How can a binder cover exposed aromatic rings while also suiting the positive charges around them? That is the problem posed by this site on a DM2 domain-containing protein from flowering plants (Mesangiospermae), where phenylalanine and tryptophan lie among lysines and arginines. Every structure and outcome here is computed by a predictive model, not measured.

Target: MLSSGSIKPAQKERKPKKEREASDESPRKGKRQKGSTGFLAPLQLSDALMKFIGTGETELPRSDVVKRIWDYIKENNLQDPADKRNIICDEKLKELFEVDYFTGFTVSKLLTAHFIKMK

Starting 81-residue minibinder: SEKELKRRKRRVKRKLRRLKRKVKRIVKGYSEEMEEKAEDLMEEQEALLDAGPNEMVDEVVDEYQKQLDELIAAYKKLKAQ

Computed backbone of the complex, before any changes:
């Protein structure tokens, strides 16, 4: 009978605040390092990327570089006014990415060639 | 508004984590490397969500889903061999 209740499995729904998984909220949002994992692990930068960043680091996490690229884009007003999801490259970005125009979703793909895996 | 944008970004982050966990269970039996790839892809989208243009917020989940579908397709090719 109740199965036809379609939408209410007892009314006390589990809200999107799943404590069990949200309990992870404490450590992960604080950022910690479980060794050298993933997007947060520092990687060696290509010469072109080191030149673009200009601060002397030879290794940075991909997450840090992505943020620096977006900060640069915003500070230099490189978003296309007709579609702010897209970027019109200035001279520095053209030297780095070798394109004149790209969608914001491709920043990480364009950066992949600029991170060097150490063996 | 800014408050509304912040709430939307939090909802997007929760959806990304849910999708990531779903895919990690699928690929766990195959390669720990692919589990890390799903994690890396999510973190790329979170970085975009935090630092990128607000006009992309509504498309972040769809982009991540597309990336995960590609990852799953690659998995199926490996299993078929």
């Amino acid at each position: 009978m109740l199965s036809s209740g379609s939408i209410k499995p007892a009314q006390k729904e589990r809200k999107p605040k799943k404590e069990r998984e949200a309990s992870d909220e404490s450590p992960r949002k604080g950022k910690r390092q479980k060794g050298s994992t993933g997007f947060l692990a520092p990687l060696q930068l290509s010469d072109a990327l080191m030149k673009f960043i200009g601060t002397g680091e030879t290794e940075l996490p991909r997450s840090d570089v992505v943020k620096r690229i977006w900060d640069y884009i915003k500070e230099n007003n490189l978003q296309d006014p007709a579609d702010k999801r897209n970027i019109i490259c200035d001279e520095k970005l053209k030297e780095l990415f070798e394109v004149d125009y790209f969608t914001g979703f491709t920043v990480s793909k364009l950066l992949t060639a600029h991170f060097i895996k150490m063996k | 508004s800014e408050k509304e944008l912040k709430r939307r970004k939090r909802r997007v982050k929760r959806k990304l984590r849910r999708l990531k966990r779903k895919v990690k269970r699928i690929v766990k039996g195959y390669s720990e490397e692919m589990e890390e790839k799903a994690e890396d892809l999510m973190e790329e989208q979170e970085a975009l969500l935090d630092a990128g243009p607000n006009e992309m917020v509504d498309e972040v989940v769809d982009e991540y889903q597309k990336q995960l579908d590609e990852l799953i397709a690659a998995y199926k090719k490996l299993k078929a061999q």

The binder meets the target through helix 2 (including positions 40 to 51), a short loop, and helix 3 (including positions 55 to 63). Each round mutates the working design, the best binder so far, and mutations carry forward only where stated.

## Round 1: Positions 21, 44, 59, 60

Binder Glu44 touches target Phe39 and Ser108, Glu59 pairs with target Arg85, Val60 grazes target Phe105, and Arg21 has no steady partner. What happens to affinity with Arg21Tyr/Glu44Met/Glu59Trp/Val60Leu?

Prediction: It falls sharply, and no reliable complex emerges. Losing the interface acids beside a basic surface may be responsible.

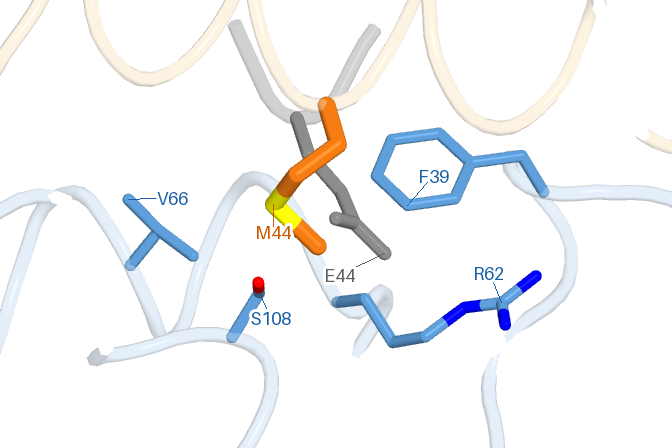
Glu44Met near target Phe39 and Ser108, with the old side chain gray, the new one orange and target residues blue. These views use one predicted model apiece and draw its polar contacts as dashes; the discussion ignores those that don't recur across predictions.

## Round 2: Positions 21, 43, 48, 56

Binder Glu43 rests on target Phe39, Leu48 on target Trp70 and Phe105, and Met56 on target Arg85, Gly104 and Phe105. Tighter or looser binding after Arg21Asn/Glu43Arg/Leu48Phe/Met56Ile?

Prediction: Looser, with the binder's placement uncertain. Reshaped side chains may fit the aromatic patch poorly.

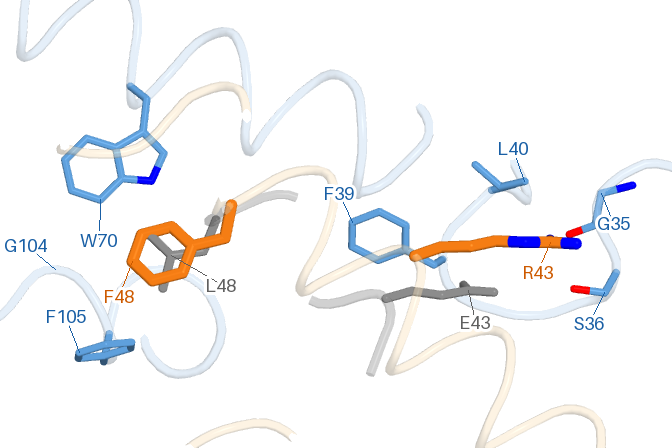
Leu48Phe and Glu43Arg near target Phe39, Trp70 and Phe105.

## Round 3: Positions 17, 18, 39, 47

Of these binder residues, only Ala47 steadily touches the target, at Phe39 and Val66. Which direction does binding move with Arg17His/Arg18Ala/Glu39Ile/Ala47Val?

Prediction: It stays about flat. Val47 also reaches target Ser63 and Lys67, suggesting spare room, but the extra contact brings no evident gain.

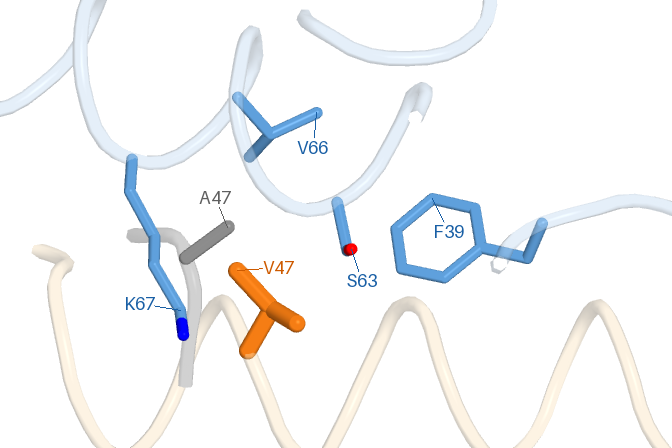
Ala47Val among target Phe39, Ser63, Val66 and Lys67.

## Round 4: Positions 39, 47, 53, 63

Binder Ala47, Pro53 and Glu63 lie against target Phe39, Trp70 and Phe105, respectively. Would Glu39Pro/Ala47Arg/Pro53Lys/Glu63His make binding weaker or stronger?

Prediction: Much weaker, most likely, with no dependable structure. Proline may disrupt helix 2, and the added positive charges may repel the site.

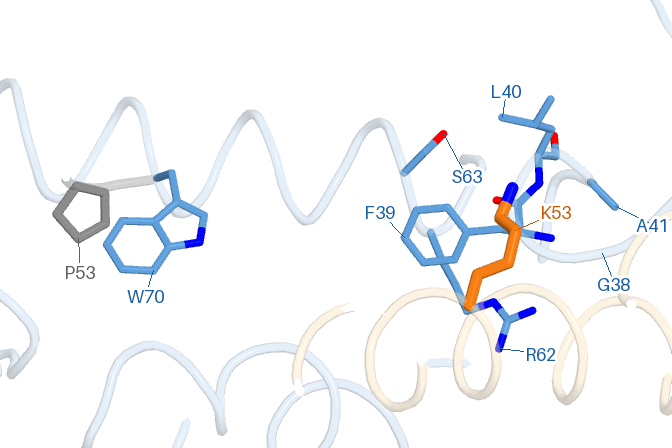
Pro53Lys, overlaid on the earlier pose, with target Trp70 and Phe39.

## Round 5: Positions 51, 52

Binder Ala51 nestles against target Lys67 and Trp70, and the backbones of Ala51 and Gly52 hydrogen-bond to target Lys74. How does affinity respond to Ala51Met/Gly52Ala?

Prediction: It drops steeply, leaving the complex unresolved. Methionine may be too long, or the turn may need glycine's flexibility.

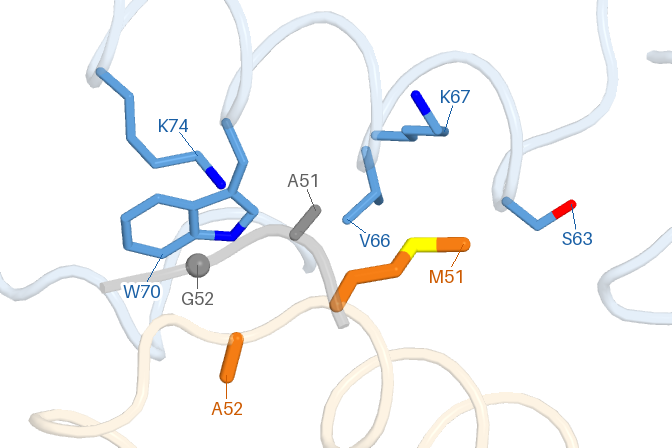
Ala51Met and Gly52Ala beside target Lys67, Trp70 and Lys74.

## Round 6: Positions 43, 63

Binder Glu43 and Glu63 lean on target Phe39 and Phe105, respectively. Tighter or looser after Glu43Leu/Glu63His?

Prediction: Much tighter. Leu43 covers target Phe39 and Leu40, while His63 stays against target Phe105. Binder Pro53 gains target Gln79, and Ala47 loses target Val66. Both new side chains plausibly suit nonpolar neighbors better than glutamate does, though their shares cannot be separated. Both join the working design.

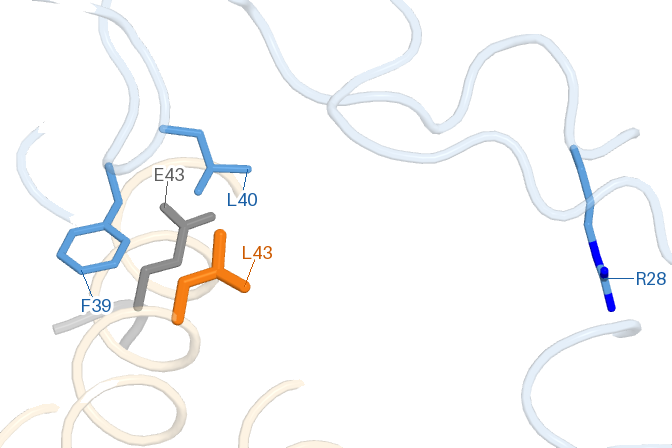
Glu43Leu beside target Phe39 and Leu40.

## Round 7: Positions 43, 51, 53, 59

Binder Leu43 covers target Phe39 and Leu40, Ala51 and Pro53 touch target Trp70, and Glu59 pairs with target Arg85. Which way does binding move with Leu43Trp/Ala51Glu/Pro53Ser/Glu59Phe?

Prediction: Far downward, without a trustworthy pose. Removing the salt bridge and putting polar groups beside the tryptophan could both hurt.

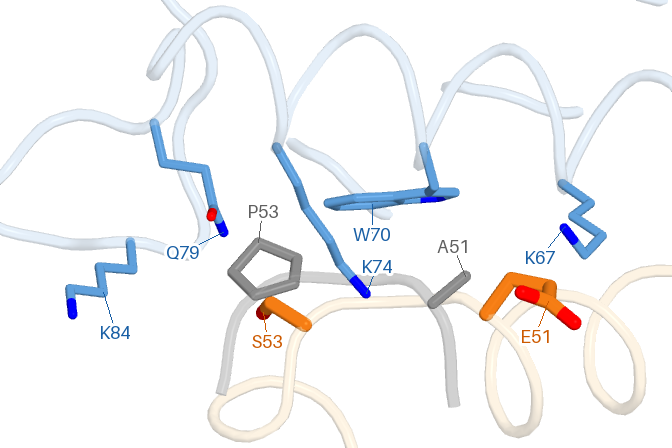
Ala51Glu and Pro53Ser near target Lys67, Trp70 and Gln79.

## Round 8: Positions 17, 40, 53, 59

Binder Asp40 hydrogen-bonds to the backbone of target Phe39 and pairs with target Arg62. Pro53 meets target Trp70 and Gln79, and Glu59 target Arg85. Would Arg17Leu/Asp40Glu/Pro53Tyr/Glu59Gln make binding weaker or stronger?

Prediction: Probably far weaker, with no clear binding mode. Glutamine cannot replace the acid's charge, and tyrosine may unsettle the loop.

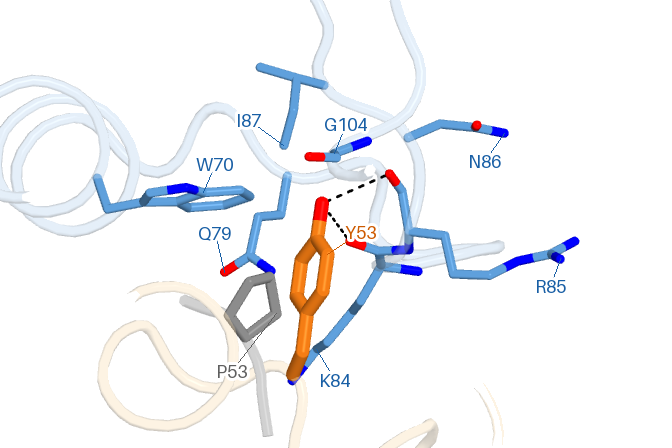
Pro53Tyr near target Trp70 and Gln79.

## Round 9: Positions 51, 59

Binder Ala51 contacts target Lys67 and Trp70, while Glu59 contacts target Arg85 and Phe105. How does affinity change with Ala51Met/Glu59Ile?

Prediction: It falls greatly, and the binder cannot be placed reliably. Crowding at 51 and lost charge at 59 are both candidates.

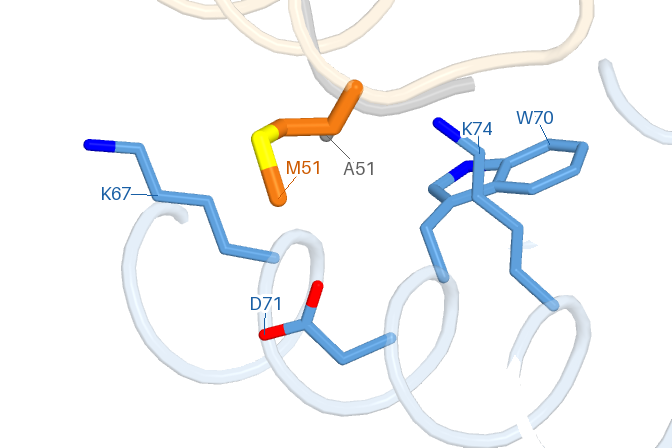
Ala51Met among target Lys67, Trp70, Asp71 and Lys74.

## Round 10: Positions 40, 63

Binder Asp40 engages target Gly38, Phe39 and Arg62, and His63 touches target Phe105. Tighter or looser after Asp40Thr/His63Gln?

Prediction: Much looser. The binder shifts, bringing Met56 onto target Trp70. Gln63 still meets target Phe105, but Thr40 has no lasting partner, which suggests that aspartate's polar contacts are missed.

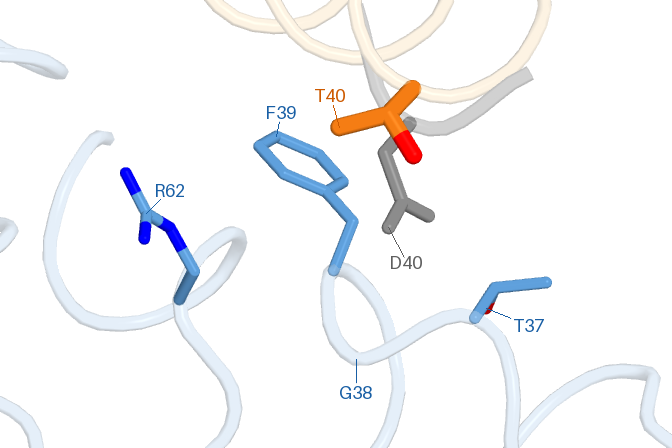
Asp40Thr near target Gly38, Phe39 and Arg62.

## Round 11: Positions 45, 47, 51, 59

Binder Gln45 grazes target Phe105, Ala47 touches target Phe39, Ala51 meets target Lys67 and Trp70, and Glu59 pairs with target Arg85. Which direction does binding move with Gln45Asn/Ala47His/Ala51Val/Glu59Asp?

Prediction: Upward. His47 lies against target Phe39, Ser63 and Val66 and hydrogen-bonds to the serine's backbone. Val51 keeps alanine's contacts, Asp59 keeps the salt bridge, and Asn45 has no steady partner.

The pose shifts, setting binder Met56 on target Trp70 and Val60 on target Phe105, while Leu43 largely disengages and Glu44 loses a salt bridge to target Arg62. Fuller coverage of the rings may explain the gain. All four mutations carry forward.

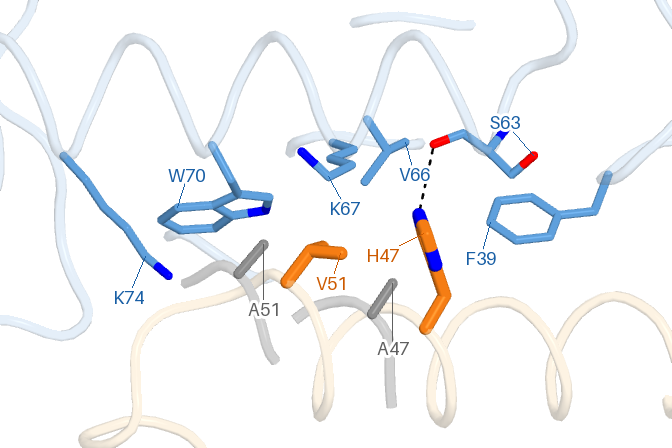
Ala51Val and Ala47His near target Phe39, Ser63, Lys67 and Trp70.

## Round 12: Positions 14, 53

Binder Pro53 rests on target Trp70, and Arg14 makes no regular contact. Would Arg14Tyr/Pro53Trp make binding weaker or stronger?

Prediction: Much weaker, most likely. Tyr14 stays unengaged, while Trp53 reaches target Trp70, Ile73, Lys74 and Gln79 in an altered pose. Proline's hold on the loop's shape may matter more than added contact.

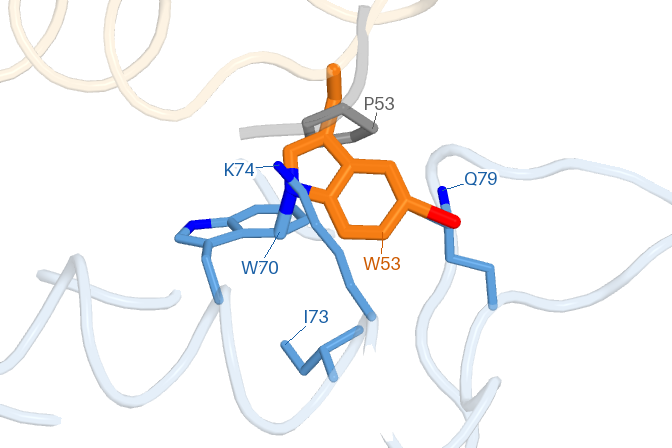
Pro53Trp near target Trp70, Ile73, Lys74 and Gln79, with the old binder overlaid on the new pose.

## Round 13: Positions 43, 44, 46, 48

Binder Leu43 now only brushes the target, Glu44 hydrogen-bonds to target Ser108, Glu46 is unengaged, and Leu48 spans target Trp70 and Phe105. What happens to affinity with Leu43Arg/Glu44Asp/Glu46Phe/Leu48Lys?

Prediction: It plunges, with no credible complex. Burying lysine is probably costly, and aspartate may fall short of the serine.

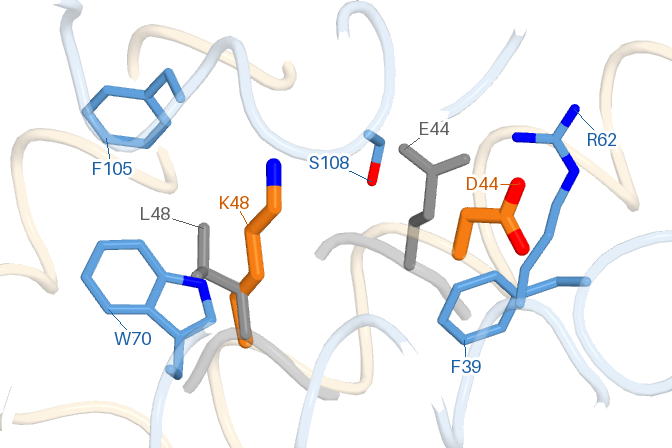
Glu44Asp and Leu48Lys, overlaid on the earlier pose, near target Trp70, Phe105 and Ser108.

## Round 14: Positions 40, 51

Binder Asp40 now touches only target Gly38, while Val51 sits against target Lys67 and Trp70. Tighter or looser after Asp40Glu/Val51Glu?

Prediction: Looser. In a shifted pose, binder Glu40 and Glu44 pair with target Arg62. Glu51, however, leaves target Trp70 and lies near target Asp71, so lost packing and repulsion may outweigh those salt bridges.

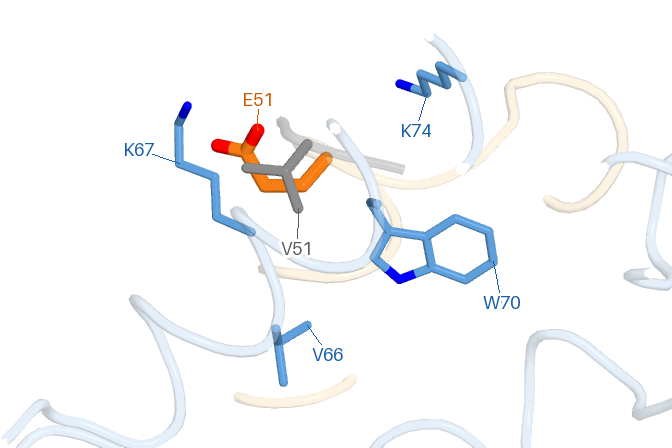
Val51Glu beside target Lys67, Trp70 and Lys74.

## Round 15: Positions 40, 55

Binder Asp40 borders target Gly38, and Glu55 lies along target Lys84. Which way does binding move with Asp40Ile/Glu55Lys?

Prediction: Steeply downward, with the pose in doubt. Lys55 may repel the target's lysine, and isoleucine's side chain offers no polar bonding.

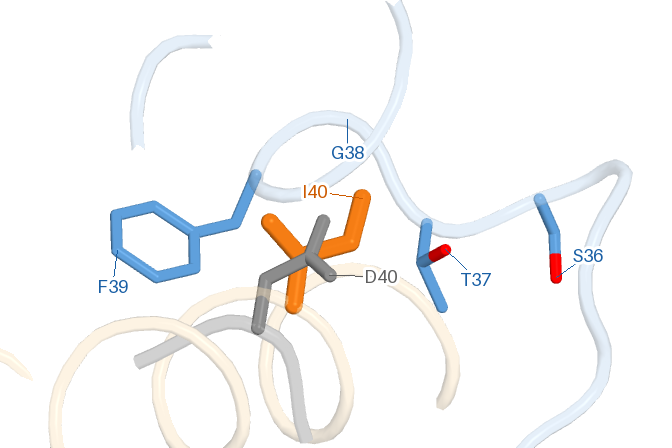
Asp40Ile, overlaid on the earlier pose, near target Gly38 and Phe39.

## Round 16: Positions 35, 40, 46, 56

Binder Asp40 meets target Gly38, and Met56 touches target Trp70, Arg85, Gly104 and Phe105. Binder Glu35 and Glu46 lack steady partners. Would Glu35Gln/Asp40Tyr/Glu46Trp/Met56Leu make binding weaker or stronger?

Prediction: Probably neither; roughly equal. The binder shifts, with Tyr40 hydrogen-bonding to target Arg62, Trp46 reaching target Pro27, and Leu56 retaining methionine's neighbors. Leucine seems an adequate substitute here, but the working design is unchanged.

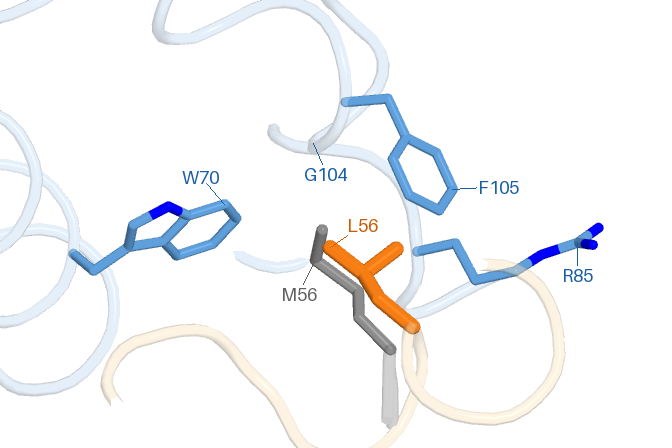
Met56Leu among target Trp70, Arg85, Gly104 and Phe105.

## Round 17: Positions 44, 46, 60, 63

Binder Glu44 bonds to target Ser108, while Val60 and His63 contact target Phe105. How does affinity respond to Glu44Val/Glu46Pro/Val60Ala/His63Leu?

Prediction: It falls heavily, and no convincing pose remains. Proline may kink helix 2, compounding a lost hydrogen bond and thinner packing.

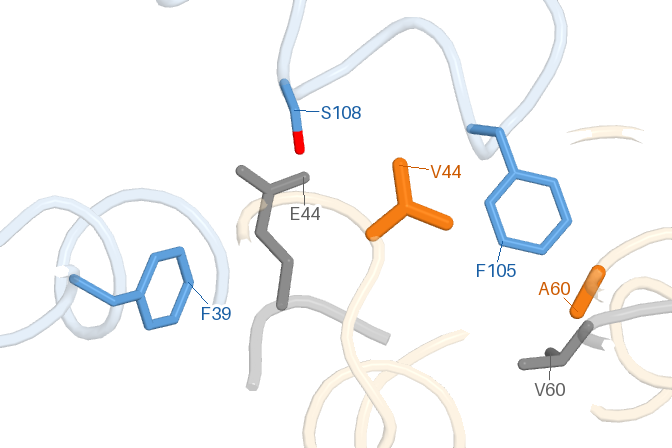
Glu44Val and Val60Ala near target Phe39, Phe105 and Ser108.

## Round 18: Positions 56, 59

Binder Met56 spans target Trp70 and Phe105, and Asp59 pairs with target Arg85. Tighter or looser after Met56Leu/Asp59Leu?

Prediction: Far looser, with no dependable placement. Since round 16 tolerates Leu56, albeit among other mutations, losing the acid is the likelier cause.

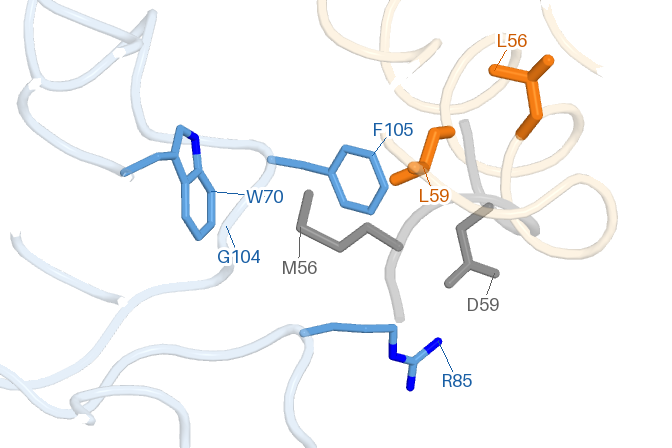
Met56Leu and Asp59Leu, overlaid on the earlier pose, near target Trp70, Arg85 and Phe105.

## What the predictions favor

The best design combines rounds 6 and 11 as Glu43Leu/Gln45Asn/Ala47His/Ala51Val/Glu59Asp/Glu63His. It has a confidently modelled interface and is predicted to bind far better than the start.

Final sequence: SEKELKRRKRRVKRKLRRLKRKVKRIVKGYSEEMEEKAEDLMLENEHLLDVGPNEMVDDVVDHYQKQLDELIAAYKKLKAQ

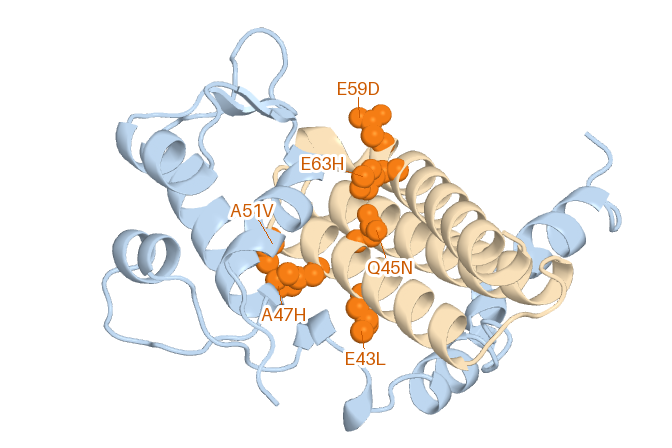
The final complex, with the target pale blue, the binder pale orange and side chains that differ from the start as orange spheres.

The predictions favor a nonpolar center, with binder Leu48, Val51, Met56 and Val60 covering target Trp70 and Phe105. Binder His47 adjoins target Phe39 and Ser63, and His63 sits on target Phe105. Position 51 suits alanine or valine, position 56 appears to accept leucine, and the loop is best left as Gly52 and Pro53. Leu43 arrives with the large gain but ends with little contact.

Around that center, they favor an acid at binder position 59 for target Arg85, Glu44 for target Ser108, Glu55 beside target Lys84, and aspartate or perhaps tyrosine at 40. They disfavor removing the charge at 59, long side chains at 51, added positive charge at the interface, and proline within helix 2. Because every round combines mutations, these preferences remain inferences.